# A nanobody against a Halothiobacillus thioredoxin family protein

The surface covered by this nanobody (VHH) was made largely of loops, together with the ends of two helices. It belonged to a thioredoxin family protein from Halothiobacillus sp. and offered exposed backbone, small hydrophobic patches and scattered charges. All structures and changes in binding described here were computed, and none was checked by experiment.

Target sequence: MGNGFYPDEWANVELKHLMQGSTLKQQTMDELKAAHPALFVLFGGIHCGVCQVIKPKLETLLSKNFPDIAFVYFDCEQHPDICGQSRVFSLPTIRFFLEGQLSLEKSRVFSLKELAQDIDRLYRLWHQ

Starting binder sequence: EVQLVESGGGLVQAGGSLRLSCVASGITLGKSSTAWYRQPPGNERDWVATIYRTRIYYADSVKGRFTVSRDNAKNTLYLQMNSLEPEDTATYYCWDKRNHIWGQGTLVTVSS

The two are predicted to dock like this:
């Protein structure tokens, strides 16, 4: 049923890259968690300077080091309903889901180095 | 060169069954998250199911009717579709997460 989110253009690049003009159906957060066994979500905004700095760094880190993690970005300024429904109260907020369960959450200020270490530990345990 | 090739689509009566195959070359399916998507005529591509390692996940619309399996020896992913309905009419695509690649699709038409 059609109460889904459109992930930001960046978040959809992997799925759209080779679709040759096809369009992905908008997915709910529950559908995204089900469709992606490892799902990393960044909630940000265009006027959030920290968000704009970390978004490309996270994309690179995840694509290079954790190829089985799907990356999704939601712009809370363009889509405040998405972040309201997800109960996001500060930016940036990241949430990492493994098999639909929240495994890691960080908000506002966090070290990308520490984040990568936490993800690596969870990712390795998940593959055991 | 990485390739996914779907097959097994066709015309089937409502209530019938069909099995789709996705044969992979250039990659090993058991090491990546692999999914089935479908695109109804004139509509957007929609998620159907995902298999990762030993875990399988289904969209609500197909739970209990569709079953995913993988044959590692043949490097092939299957989608067994039972109790088909006209709403299941679509082109079905195989997707590999790690390599960011789609197959060409196979058309399933379910007549009433």

Residues are numbered sequentially along each chain, without an antibody numbering scheme. In the starting model, the binder's framework lay along target M19 and S22 to K25, and against A34 and A35. CDR2 reached target A35, P37, E99, W126 and H127, while CDR3 met P67, D68 and A70. Each round edited the current lead, the best design up to that point.

## CDR1 and CDR3 around target D68

Round 1 introduced K31→Q in CDR1, and the predicted verdict was stabilizing for binding. Both lysine and glutamine only grazed target D68, so direct contacts did not explain the gain. The pose shifted: binder S32 gained a hydrogen bond to target D68 and binder W95 settled against target V13, while some framework contacts with target S22, L24 and K25 were lost. The edit was carried forward.

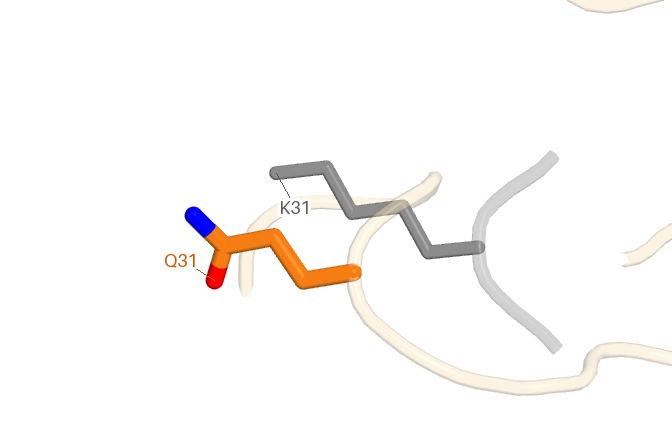
K31→Q, with no target residue close enough to draw; close-ups show the old side chain in gray, the new one in orange and target residues in blue. In every panel, a dashed line is a polar contact in that particular model; a bond that most other predictions lack is treated as absent in the text.

With R98→A in CDR3, round 2 gave an interface predicted to be worse than that of the current lead. The arginine had formed a salt bridge with target D68, whereas alanine only brushed P67 and D68, and the pose moved. Losing the charge pair was a likely cause, and the edit was dropped.

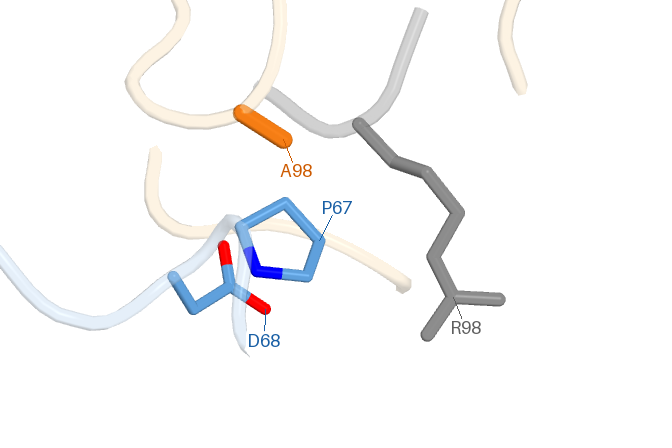
R98→A with target P67 and D68.

Round 3 made a different change at that position, R98→N, and the predicted outcome was a steep decline. No reliable pose emerged. Asparagine is polar but short and uncharged, so it presumably could not replace the salt bridge to target D68, though that did not explain why it fared worse than alanine. Arginine stayed.

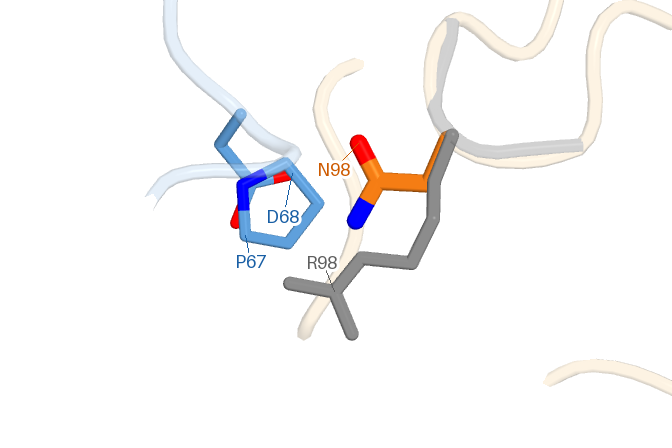
R98→N laid onto the earlier design's pose, with target P67 and D68.

In round 4, S32→D/Y52→G/R53→L/R98→N was a large step backward in predicted binding, and the complex could not be modelled with confidence. The edits put an acid where binder S32 had bonded to acidic target D68, stripped the ring that lay on target P37 and W126, and removed the arginine bonded to target H127. Since R98→N had been very damaging alone, the others could not be judged. None was kept.

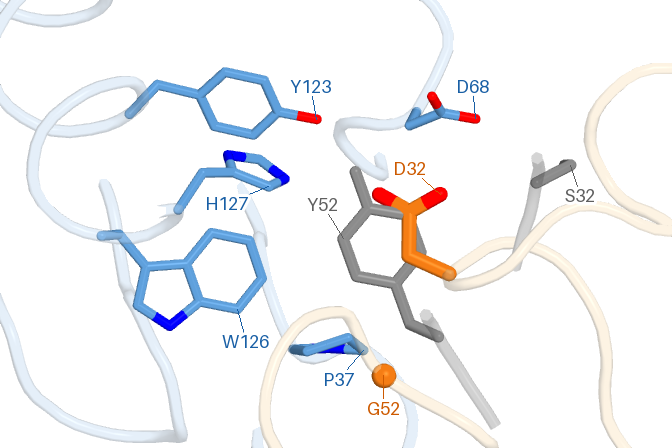
Y52→G and S32→D laid onto the earlier design's pose, with target P37, D68, Y123, W126 and H127.

K97→Q, placed in CDR3 in round 5, shifted predicted binding favorably. Lysine had rested on target V13 and D68 and hydrogen-bonded to the backbone of P67 and D68. Glutamine retained the D68 backbone bond and lay against target A70, although binder S32 lost its bond to D68. A neutral amide, which can both donate and accept hydrogen bonds, may have suited this exposed backbone better. This design became the current lead.

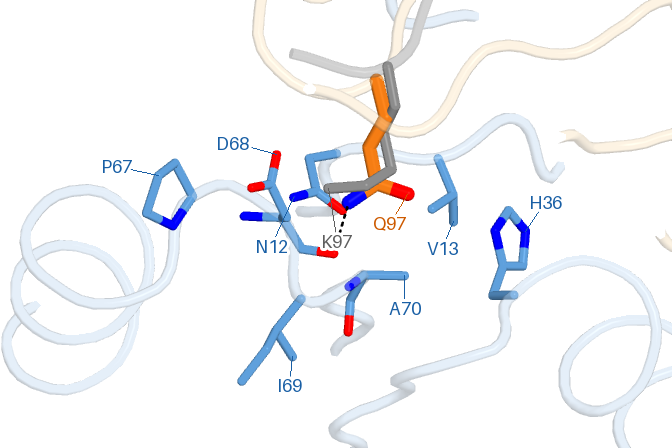
K97→Q with target N12, V13, H36, P67, D68, I69 and A70.

## CDR2 beside target E99 and the C-terminal helix

For R55→H in round 6, much weaker binding was computed. Arginine had made a salt bridge with target E99 and a hydrogen bond to the backbone of W126. Histidine still touched both residues and hydrogen-bonded to E99, but the salt bridge and backbone bond were gone. The site appeared to need a long, positively charged side chain, and the edit was discarded.

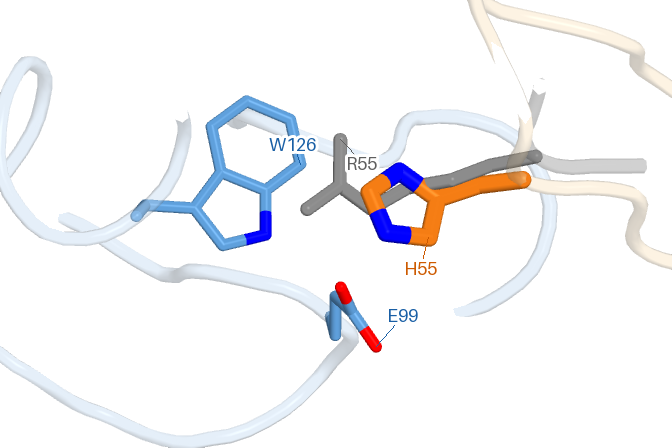
R55→H with target E99 and W126.

Round 7 brought Y52→R, judged stabilizing in the predicted complex. Tyrosine had lain against target P37, D68, W126 and H127, with hydrogen bonds to Y123 and H127. Arginine still covered P37 and W126, and added a salt bridge to target E99 and a bond to the W126 backbone. The pose also shifted, bringing binder S33 onto target P37 and binder Y37 onto target L24, so the gain may have come from the overall fit as much as from the charge. The edit joined the current lead.

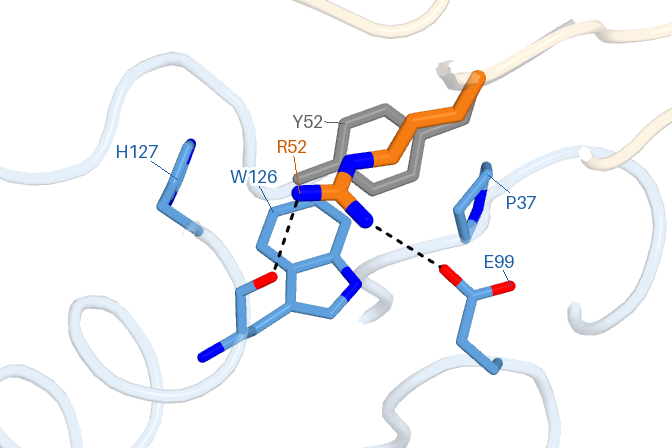
Y52→R, with the old binder laid onto the new pose, beside target P37, E99, W126 and H127.

## The CDR loops across the target face

Q31→R/R53→D/R98→M/H100→K, in round 8, gave an interface expected to be poorer than the current lead's. Binder position 31 remained peripheral. Aspartate at 53 lost the arginine's bonds to the backbone of target H127 and Q128, and methionine at 98 touched target P67 but could not pair with D68. Lysine at 100 gained a bond to the target P67 backbone, while binder R52 lost its salt bridge. The lost polar contacts plausibly outweighed the gains, but no single edit could be blamed, and the set was dropped.

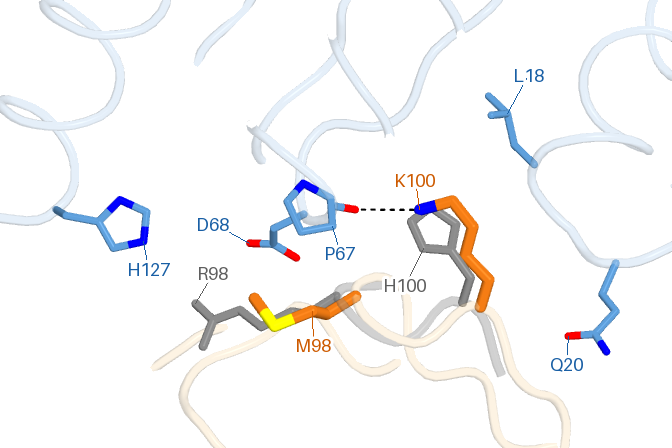
H100→K and R98→M with target L18, Q20, P67, D68 and H127.

Round 9 changed the binder by S32→Y/T50→F/W95→Y/I101→L, and the predicted result was a sharp decline, with no trustworthy pose. Binder T50 had sat against target A35 and P37, and binder W95 had covered target L18, M19 and Q20. Binder S32 had bonded to target D68, while I101 had no lasting contact. Crowding from the new rings at 32 and 50 was one possible cause, and a smaller ring at 95 another. The current lead stood.

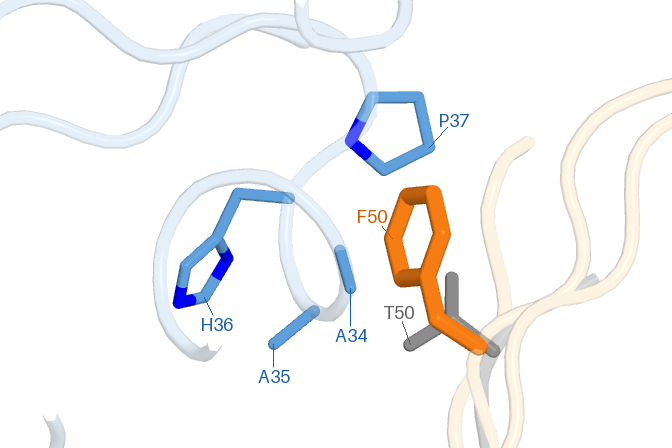
T50→F laid onto the earlier design's pose, with target A34, A35, H36 and P37.

In terms of predicted binding, T54→E/R55→K/Y57→N/H100→K in round 10 was an improvement. Binder position 54 stayed clear of the target, and lysine at 55 preserved the salt bridge to target E99. Asparagine at 57 traded the tyrosine's hydrogen bond with E99 for one to the backbone of target A34. Lysine at 100 lay along target Q20 and bonded to the P67 backbone, where histidine had only rested on L18 and P67. The new backbone bonds may have helped, though no edit could be credited alone. All four were carried forward.

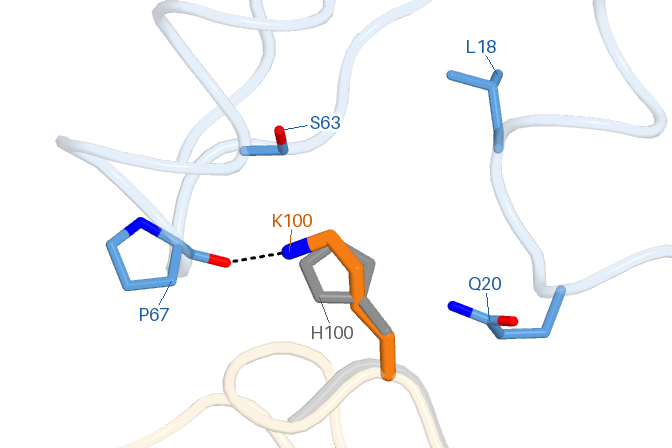
H100→K with target L18, Q20, S63 and P67.

## CDR2 from target A35 to E99

T50→I, placed in the current lead in round 11, shifted predicted binding very unfavorably and left no dependable pose. Threonine had hydrogen-bonded to the backbone of target A35 while fitting against A35 and P37. Isoleucine replaces the hydroxyl with a larger hydrocarbon branch, which probably did not fit so close to the target backbone. Threonine was retained.

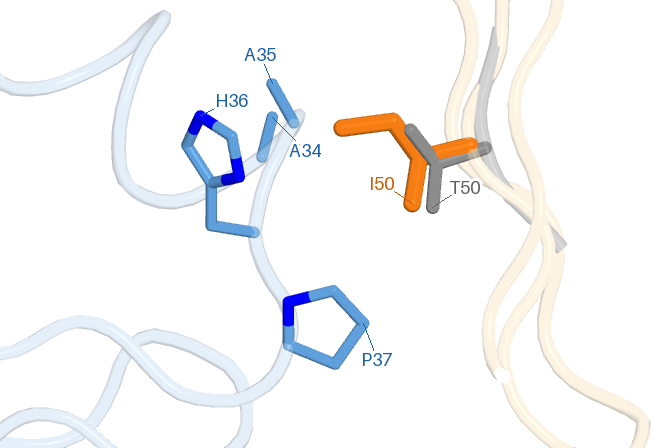
T50→I laid onto the earlier design's pose, with target A34, A35, H36 and P37.

For K55→R in round 12, the computed binding was essentially unaltered. Both residues formed the salt bridge with target E99, and arginine's extra packing there brought no clear benefit. Together with the histidine result, this suggested that either long cation would serve. Lysine remained.

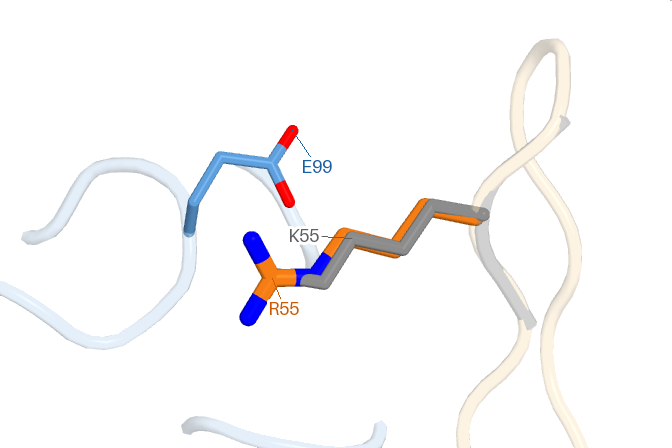
K55→R with target E99.

Round 13 tested R52→F, and the predicted verdict was neutral. Phenylalanine preserved the packing on target P37 and W126 but gave up the E99 salt bridge and the W126 backbone bond. Binder R53 took over that backbone bond, releasing target Q128, and binder S32 bonded to target D68 again. Charge at 52 thus seemed dispensable in this design, perhaps because binder K55 already paired with E99. The current lead kept arginine.

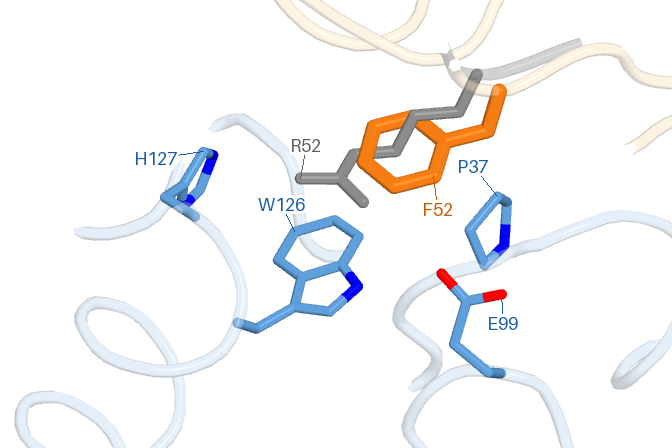
R52→F with target P37, E99, W126 and H127.

## The CDR loops around target P37

With S32→G/S33→R/R52→K/K100→L, round 14 was predicted to fall far below the current lead, and no convincing pose was found. Binder S33 had sat directly on target P37, where arginine may have been too bulky. Leucine at 100 had no side-chain donor for the target P67 backbone, and the edit at 52 changed a residue that also covered P37. These effects could not be separated, and the set was rejected.

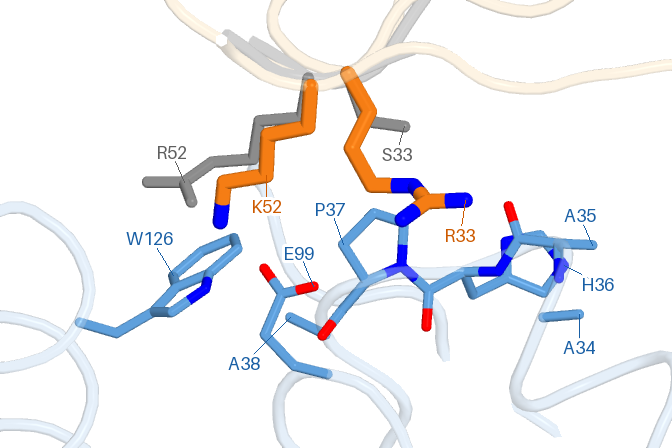
R52→K and S33→R laid onto the earlier design's pose, with target A34, A35, H36, P37, A38, E99 and W126.

Round 15 made the change S32→G alone, and predicted binding stayed about the same. Serine and glycine were both only in marginal contact with target D68. The serine's hydrogen bond had come and gone between designs and appeared to matter little. The edit was not adopted.

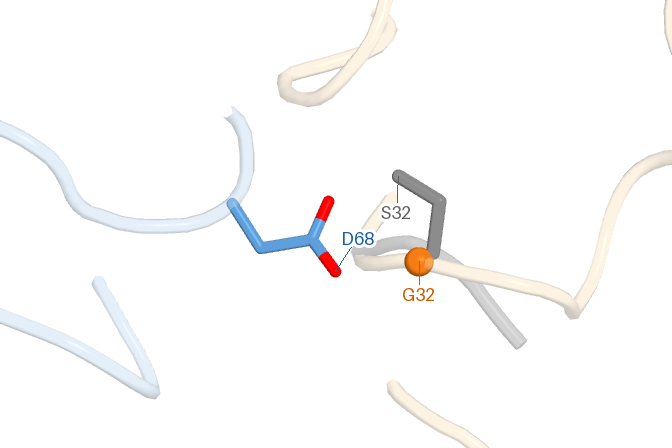
S32→G with target D68.

In round 16, S32→G/S33→A/R52→K/Q97→E was a major step backward in modelled binding. Alanine at 33 still touched target P37. Lysine at 52 stayed on target P37 and W126 without arginine's polar bonds, and binder R53 lost its hold on target H127 and Q128. Glutamate at 97 bonded to target H36, abandoning glutamine's bonds to the P67 and I69 backbone. It cannot donate to backbone carbonyls and may have been repelled by target D68, but its share of the loss was not isolated. Nothing was carried forward.

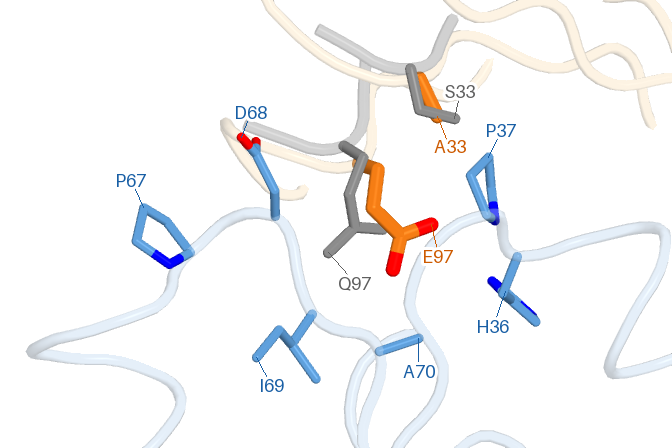
Q97→E and S33→A with target H36, P37, P67, D68, I69 and A70.

T50→A, in round 17, left predicted binding about where it was. Alanine still touched target A35 but lost the backbone hydrogen bond and the contact with P37. Isoleucine's poor showing was therefore more likely due to bulk than to the missing hydroxyl. The current lead was unchanged.

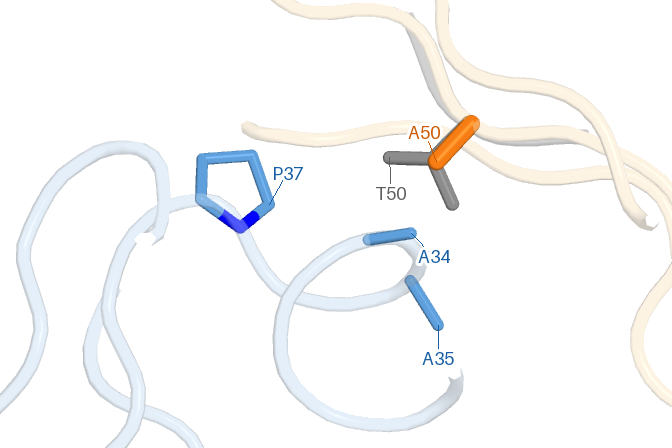
T50→A with target A34, A35 and P37.

## The whole interface

The best design was the one from round 10, carrying K31→Q/Y52→R/T54→E/R55→K/Y57→N/Q at 97 (K97→Q)/H100→K. It was predicted to bind far better than the starting nanobody, with a confidently modelled interface.

Final binder sequence: EVQLVESGGGLVQAGGSLRLSCVASGITLGQSSTAWYRQPPGNERDWVATIRREKINYADSVKGRFTVSRDNAKNTLYLQMNSLEPEDTATYYCWDQRNKIWGQGTLVTVSS

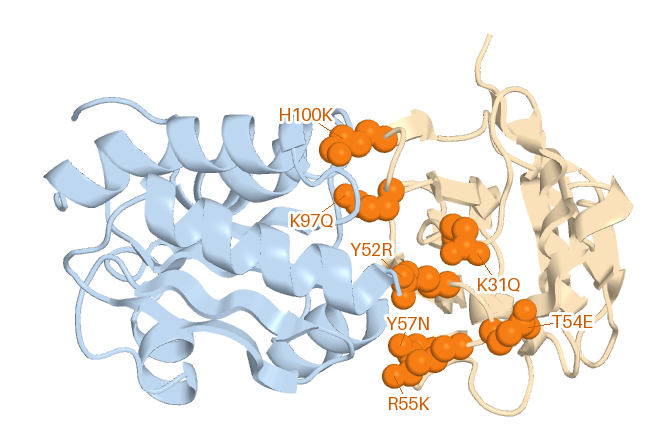
The final complex, with the target in pale blue, the binder in pale orange and side chains that differ from the start as orange spheres.

The predictions favored long cations facing the target's acids: arginine at binder 98 for D68, and lysine or arginine at binder 55 for E99. They favored a large side chain at 52, either arginine or phenylalanine, over target P37 and W126, and a small one at 50, threonine or alanine, against target A35. Glutamine was preferred to lysine at 97, beside the target's P67 to A70 backbone, and also at peripheral position 31.

Binder R53, N57 and K100 bonded to the target backbone, while binder W95 and the framework covered the stretch from target M19 to K25, though none of these was tested alone. The predictions argued against added bulk at 50, histidine at 55 and uncharged residues at 98. Less certainly, because they appeared only in combinations, they also disfavored a large residue at 33 and acids at 53 or 97.